# Side-chain changes in a minibinder against initiation factor IF-3

A phenylalanine close to the N-terminus marks this site on translation initiation factor IF-3 from Candidatus Collierbacteria. Its ring, carried on a loop, is surrounded by side chains of a 72-residue helical minibinder. All structures and binding effects described here are predicted by computation, not measured in a laboratory.

Target sequence: MKFYATNQFIKALEMRVVDETGKQVGLMSKSEALKIAQGRGLDLVEIAPMAKPPVAKIIDFKKFKYLEAKKDRDGKAASGKVEIKEIRFSPFIGQGDMDTRLERIKDILGDGDRVKIVVKFTGRQITKVEFGHDLIKKIMSGLEGMATADGVAKLQGKQLFLILNPSKKANTTKK

Starting binder: SSEAERQEMKREFLRVFPGFYDFIRQERGPGITFEEMLQSPELREFMSQFDVTEEQRRLLLEFMREFWAAQQ

Predicted structure:
């Protein structure tokens, strides 16, 4: 998660300022940049704090966050920098804990990351692998349309694995 | 969240919180307490820019307390 310093909370005292389209406004003090942003009814966002001098953009911050989230999602898909996050289950997990983990899986898939479902068997539970497959079916049913399985569940040692990929962004903004 | 995710969030947050720390002390005076800062409209505005879960918000508050204590 990336945080951006904005407006009065920017520490830098001097910055290169660009407008919403990326066009250079100039090199100026924080105080001058704030006046320009406020006069336009916009925010001052420090987009490159490590640049010399730091770079700030004059833009509506809610719009900036939306555009950054969109770029990040598209960049993950294009670059293959998608993470795989592991979510573990007992084969006999209770419904309350099940629901909590389902919501976590949905959050991970919504961020564009892959999920590795792991059902861990302890002791003689390994003789009841069918319960792990049944649990995975429940999980897939609860995710309806949000994920695609990467093959079939695989048993390795005392763990049953399935990797899930997020569905494409085809479901964003429907008419 | 994982320990790696916690450390990344702390690193990212500490890139921006010092600017707020400087601002609130200038605005309210260097004698402002951590508890007074927690109740301030300035902190509410600062925090409104972060899209975080309740758990992540609690974590950010923890980072603030650590930072504040280190400045005293």
């Amino acid at each position: 998660m990336k945080f951006y310093a904005t407006n009065q909370f920017i520490k830098a005292l001097e910055m290169r300022v660009v407008d919403e389209t990326g066009k250079q406004v100039g090199l100026m003090s924080k105080s001058e940049a704030l006046k320009i942003a406020q006069g336009r009814g916009l925010d001052l966002v420090e987009i490159a704090p490590m640049a010399k001098p730091p770079v700030a953009k004059i833009i509506d911050f809610k719009k900036f966050k939306y555009l950054e989230a969109k770029k990040d999602r598209d960049g993950k898909a294009a670059s293959g920098k998608v993470e795989i996050k592991e979510i573990r289950f007992s084969p006999f997990i209770g419904q309350g804990d099940m629901d909590t983990r389902l919501e976590r899986i949905k959050d991970i898939l919504g961020d564009g990351d892959r999920v590795k479902i792991v059902v861990k068997f302890t002791g003689r539970q390994i003789t009841k692998v069918e319960f792990g497959h049944d649990l995975i079916k429940k999980i897939m049913s609860g995710l309806e349309g949000m994920a695609t399985a990467d093959g079939v569940a695989k048993l390795q040692g005392k763990q049953l694995f399935l990797i899930l990929n997020p569905s494409k962004k085809a479901n964003t903004t429907k008419k | 969240s994982s320990e790696a995710e916690r450390q990344e969030m702390k690193r990212e947050f500490l890139r921006v919180f010092p600017g707020f720390y400087d601002f609130i002390r200038q605005e309210r005076g260097p004698g402002i307490t951590f508890e007074e800062m927690l109740q301030s409209p300035e902190l509410r505005e600062f925090m409104s820019q972060f899209d975080v879960t309740e758990e992540q918000r609690r974590l950010l508050l923890e980072f603030m307390r650590e930072f504040w204590a280190a400045q005293q």

The ring is the target's Phe3, and the binder also gathers around the target's Phe9. Each variant makes its changes to the running best, initially the starting binder, and is compared with it. Residues belong to the binder unless assigned to the target.

## Alanine in place of Val16, proline in place of Asp51

Val16, in helix 1, rests against the target's Phe3, Tyr4 and Ala5, while the loop residue Asp51 forms a salt bridge with the target's Lys65. The variant is a far poorer predicted binder and has no reliable placement. Alanine probably leaves a gap, and proline cannot pair with lysine.

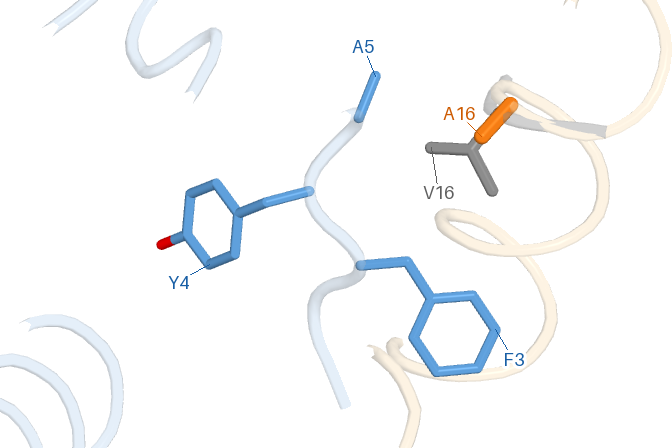
Alanine (orange, new) in place of Val16 (gray, old), overlaid on the earlier pose beside the target's Phe3, Tyr4 and Ala5 (blue). The close-ups each come from a single predicted structure, whose polar contacts are dashed; a bond that most other predictions lack is treated as absent in the text.

## Methionines in place of Arg15 and Phe46

Arg15 makes no consistent target contact, whereas Phe46, in helix 3, meets the target's Phe9. The result is a much poorer predicted binder whose position is uncertain. A flexible chain may substitute badly for the ring at 46.

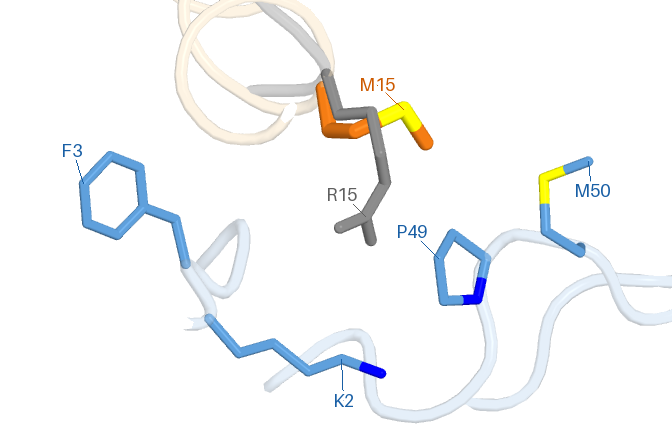
Methionine in place of Arg15, overlaid on the earlier pose near the target's Lys2, Phe3, Pro49 and Met50.

## Threonine in place of Gly19, leucine in place of Phe23

In helix 1, Gly19 grazes the target's Phe9 and Lys11, and Phe23 lies against the target's Gln8 and Phe9. Together the changes give a far poorer predicted binder, with no dependable pose. Threonine may crowd the interface, or leucine may lack the necessary flat face.

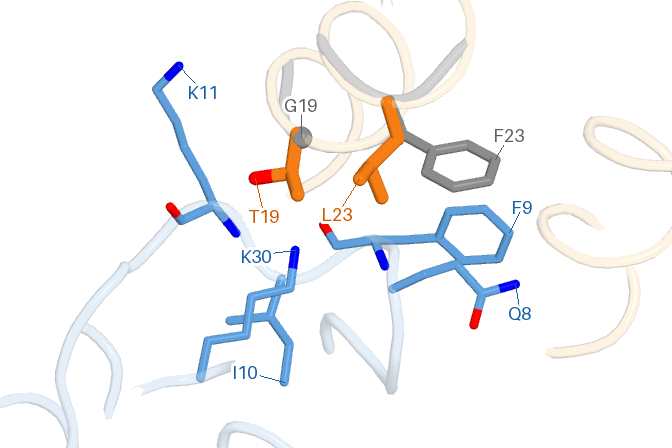
Threonine in place of Gly19 and leucine in place of Phe23, overlaid on the earlier pose near the target's Gln8, Phe9 and Lys11.

## Tyrosines in place of Phe23 and Phe50

Phe23 covers the target's Gln8 and Phe9, and the loop residue Phe50 touches the target's Phe3. This variant is a better predicted binder and becomes the running best, carrying both tyrosines forward. Each ring keeps its partners, and Tyr50 adds a hydrogen bond to the backbone of the target's Tyr4, although Met9 loses the target's Phe3. The hydroxyls may help by adding polarity without sacrificing aromatic packing.

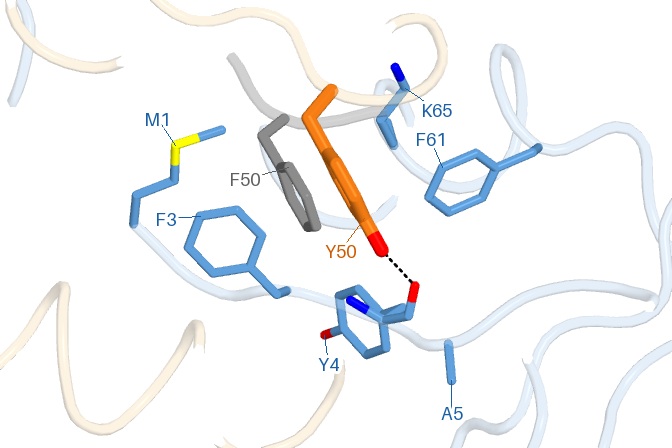
Tyrosine in place of Phe50, with the target's Phe3, Tyr4 and Phe61.

## Aspartate in place of Glu12, glutamine in place of Tyr23

Glu12, in helix 1, leans on the target's Phe3, and Tyr23 on the target's Gln8 and Phe9. A far poorer predicted binder results, and it cannot be placed with confidence. Both replacements offer less nonpolar surface, which may deprive the target's rings of cover.

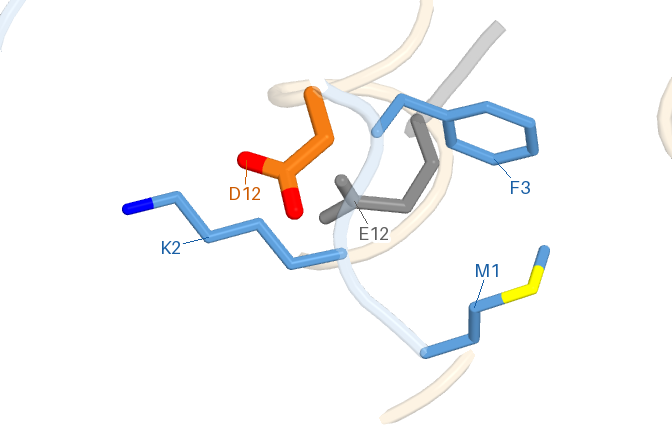
Aspartate in place of Glu12, near the target's Met1, Lys2 and Phe3.

## Tyrosine in place of Phe20, isoleucine in place of Tyr50

Phe20, in helix 1, contacts the target's Phe9, while Tyr50 engages the target's Phe3 and Tyr4 backbone. The variant is a much poorer predicted binder. Tyr20 keeps its partner and Ile50 reaches the target's Met1 and Phe3, but the backbone bond disappears. Glu45, Phe46 and Asp51 also lose interactions as Arg15 and Glu42 gain them, suggesting a shifted binder.

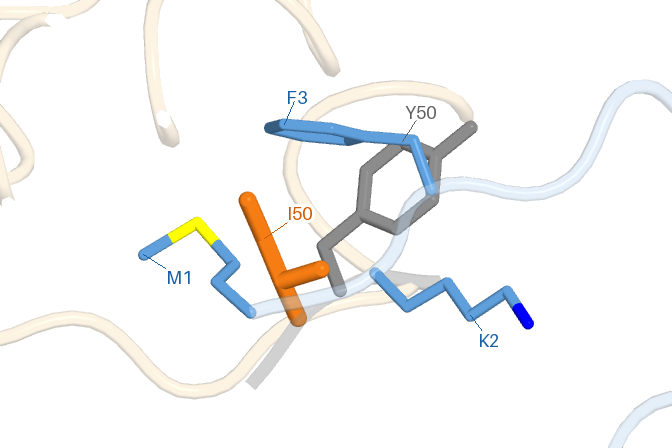
Isoleucine in place of Tyr50, with the old binder overlaid on the new pose by the target's Met1, Lys2 and Phe3.

## Threonine in place of Glu12, glutamine in place of Glu45

Glu12 borders the target's Phe3. Glu45, in helix 3, hydrogen-bonds to the target's Gln8 and touches its Phe9. The pair yields a poorer predicted binder. Gln45 preserves both interactions, while Thr12 trades the ring for a backbone hydrogen bond to the target's Met1, and Met9 regains the target's Phe3. Shorter reach at 12 or lost negative charge could be responsible.

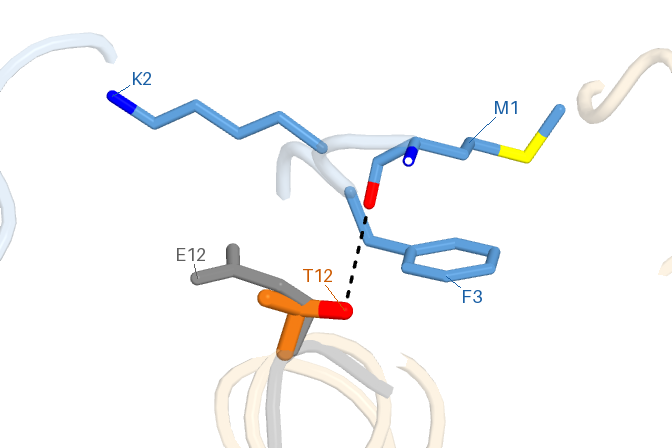
Threonine in place of Glu12, beside the target's Met1, Lys2 and Phe3.

## Phenylalanine in place of Tyr50, methionine in place of Leu60

Tyr50 and Leu60, the latter in helix 4, both flank the target's Phe3, and Tyr50 also bonds to its Tyr4 backbone. The variant is a comparable predicted binder, so the running best stands. Both new residues keep the ring contact. The Tyr4 bond goes, while Glu12 gains one to the backbone of the target's Phe3. The hydroxyl at 50 thus seems dispensable, at least alongside Met60.

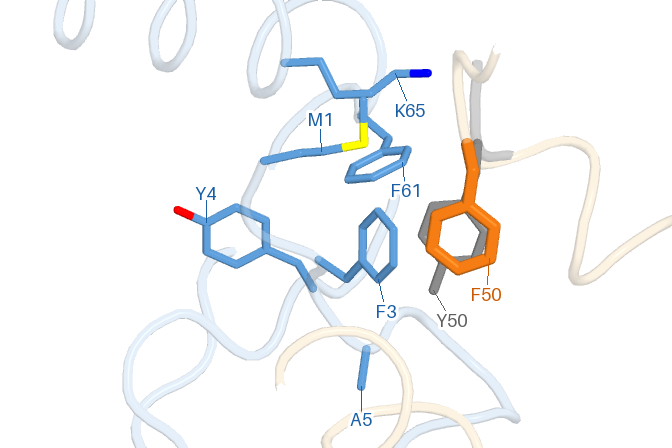
Phenylalanine in place of Tyr50, with the target's Phe3, Tyr4 and Phe61.

## Tyrosine in place of Asp22, isoleucine in place of Tyr23

Asp22, in helix 1, makes a salt bridge with the target's Lys11, next to Tyr23 on the target's Gln8 and Phe9. These changes produce a far poorer predicted binder. Tyr22 lies along the lysine without balancing its charge, and Ile23 only brushes the target. Either loss could be costly.

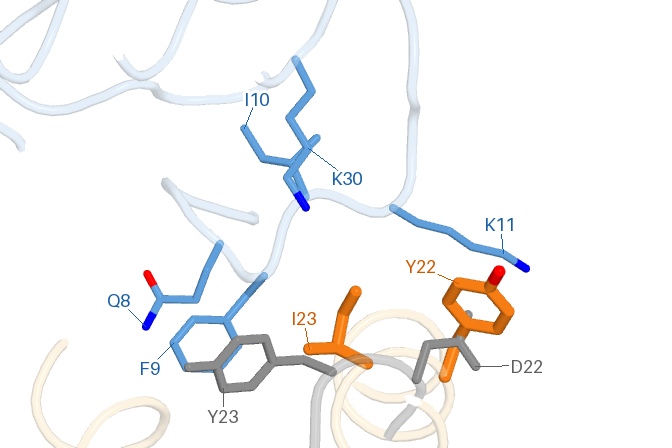
Tyrosine in place of Asp22 and isoleucine in place of Tyr23, near the target's Gln8, Phe9 and Lys11.

## Leucine in place of Phe20, glutamate in place of Asp51

Phe20 adjoins the target's Phe9, and Asp51 pairs with the target's Lys65. The outcome is a much poorer predicted binder. Leu20 retains its contact, but Glu51 loses the salt bridge and merely skims the target's Met1. Glu12 and Glu45 disengage, while Phe46 gains the target's Phe3. Matching nonpolar character and charge is apparently not enough without matching shape.

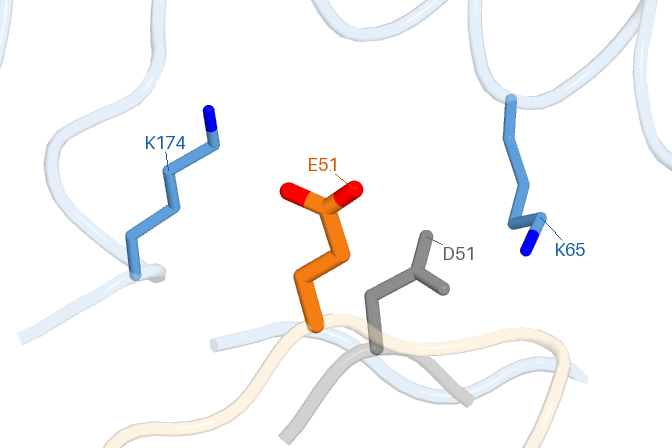
Glutamate in place of Asp51, with the target's Lys65 and Lys174.

## Proline in place of Glu12, asparagine in place of Tyr50

Both original residues touch the target's Phe3, with Tyr50 also bonded to its Tyr4 backbone. This is a far poorer predicted binder, lacking a credible pose. Proline may distort helix 1, and asparagine offers little to an aromatic ring.

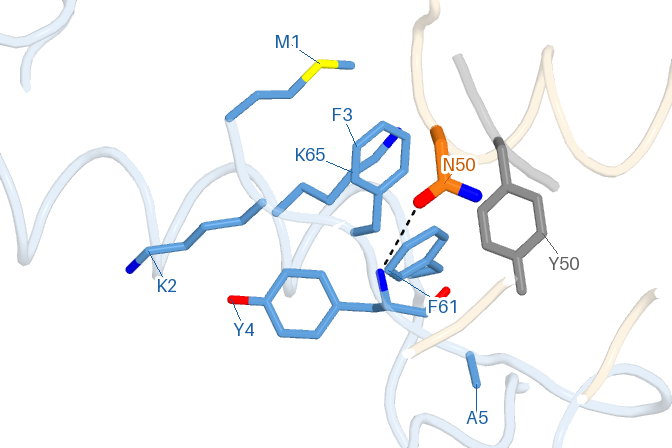
Asparagine in place of Tyr50, near the target's Phe3, Tyr4 and Phe61.

## Tyrosine in place of Val16, tryptophan in place of Tyr23

Val16 fits against the target's Phe3, Tyr4 and Ala5, and Tyr23 against its Gln8 and Phe9. Enlarging both gives a far poorer predicted binder with no settled position. One or both rings probably exceed the available space.

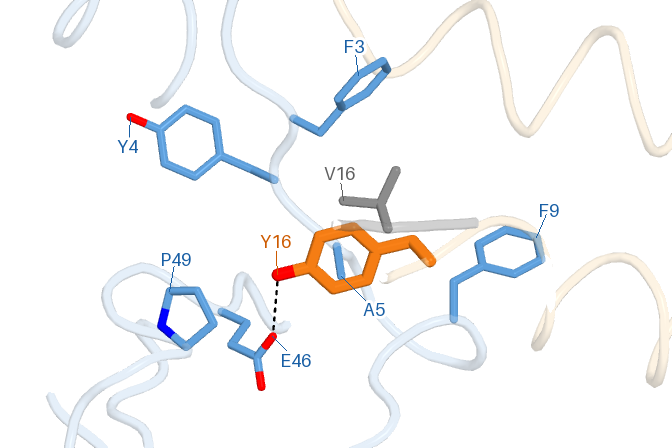
Tyrosine in place of Val16, among the target's Phe3, Tyr4, Ala5 and Phe9.

## Tyrosine in place of Val16, proline in place of Tyr50

Val16 and Tyr50 each contact the target's Phe3 and Tyr4. The variant is a much poorer predicted binder, and its placement is unreliable. Tyr16 is again suspect, though proline also removes a ring and constrains the loop.

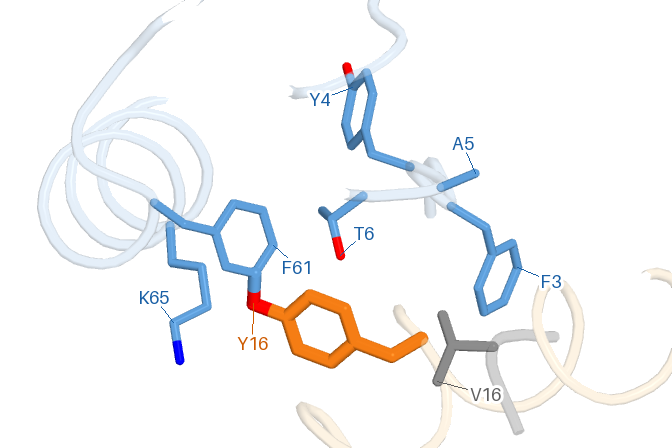
Tyrosine in place of Val16, near the target's Phe3, Tyr4, Ala5 and Thr6.

## Glutamine in place of Gly19, isoleucine in place of Glu45

Gly19 lightly meets the target's Phe9 and Lys11, while Glu45 bonds to its Gln8 and touches its Phe9. A far poorer predicted binder emerges. Gln19 contacts the target's Lys11 and hydrogen-bonds to its backbone, and Ile45 and Gln49 touch the target's Phe9, but the Gln8 bond is gone. That loss, or crowding at 19, may outweigh the gains.

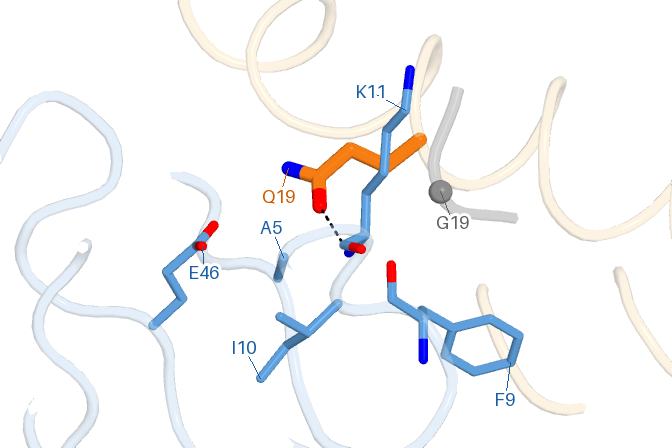
Glutamine in place of Gly19, beside the target's Phe9, Ile10 and Lys11.

## Lysine in place of Phe13, methionine in place of Val16

Phe13 and Val16 line the helix 1 face against the target's Phe3. Replacing them makes a far poorer predicted binder with no trustworthy pose. Lysine probably brings charge into a nonpolar pocket, and methionine may fit less snugly than valine.

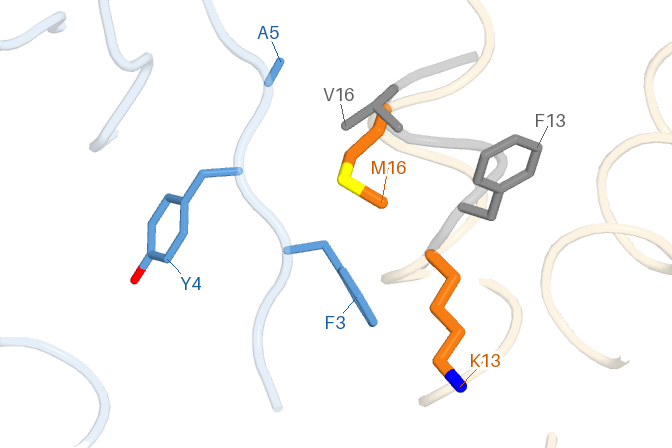
Lysine in place of Phe13 and methionine in place of Val16, by the target's Phe3, Tyr4 and Ala5.

## Arginine in place of Tyr23, leucine in place of Phe46

Tyr23 and Phe46 both press on the target's Phe9, with Tyr23 also reaching its Gln8. The variant is a much poorer predicted binder and docks uncertainly. Removing both rings likely dismantles the aromatic cluster there.

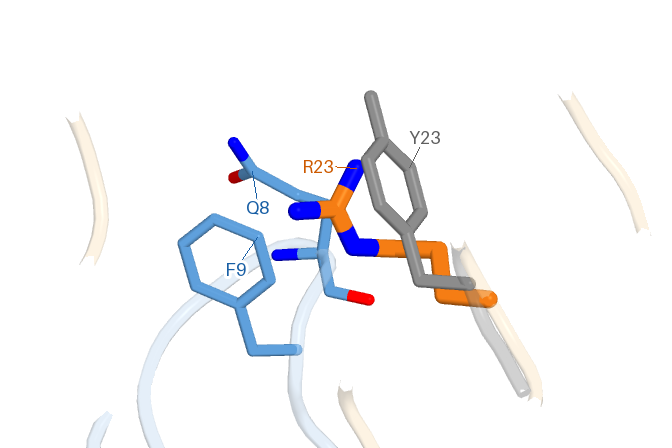
Arginine in place of Tyr23, overlaid on the earlier pose beside the target's Gln8 and Phe9.

## Isoleucine in place of Val16, valine in place of Glu27

Val16 sits on the target's Phe3, Tyr4 and Ala5, whereas Glu27, further along helix 1, has no lasting target contact. The variant is a better predicted binder and becomes the running best. Ile16 keeps the same partners, Met9 returns to the target's Phe3, and Gln49 gains its Phe9. Isoleucine may fill the space more fully while retaining valine's branching. Val27 still has no steady target contact, but an indirect contribution cannot be excluded.

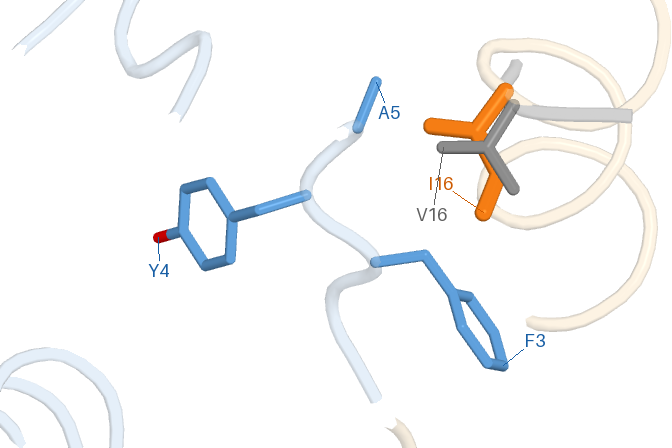
Isoleucine in place of Val16, against the target's Phe3, Tyr4 and Ala5.

## The resulting design and what the target favors

The overall best carries Ile16, Tyr23, Val27 and Tyr50. It is a far better predicted binder than the start, with a confidently modelled interface.

Final binder: SSEAERQEMKREFLRIFPGFYDYIRQVRGPGITFEEMLQSPELREFMSQYDVTEEQRRLLLEFMREFWAAQQ

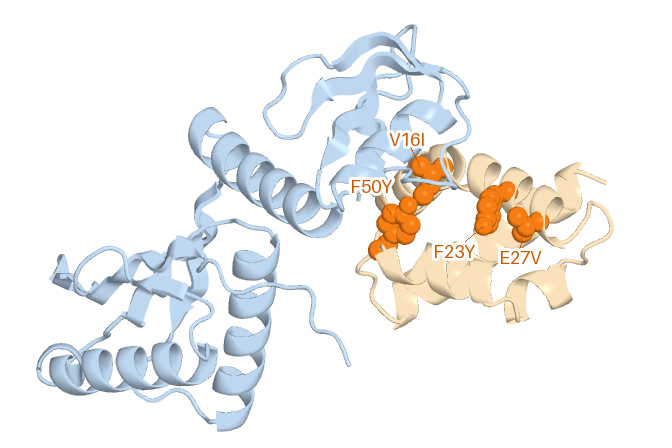
The final complex, with the target pale blue, the binder pale orange and side chains that differ from the start as orange spheres.

Because the changes came in pairs, individual preferences remain inferences. The predictions favor enclosing the target's Phe3 with Met9, Phe13, Leu60 and the stem of Glu12, together with a compact branched residue at 16 and phenylalanine or tyrosine at 50. Around the target's Phe9, they favor phenylalanines at 20 and 46, tyrosine or phenylalanine at 23, and glycine at 19. At the polar rim, they favor aspartates at 22 and 51 for the target's Lys11 and Lys65, and Glu45 for its Gln8. Gln49, never changed, hydrogen-bonds to the target's Thr6.

The predictions argue against removing these aromatic rings, placing alanine, methionine or tyrosine at 16, introducing proline at the interface, and giving up the salt bridges.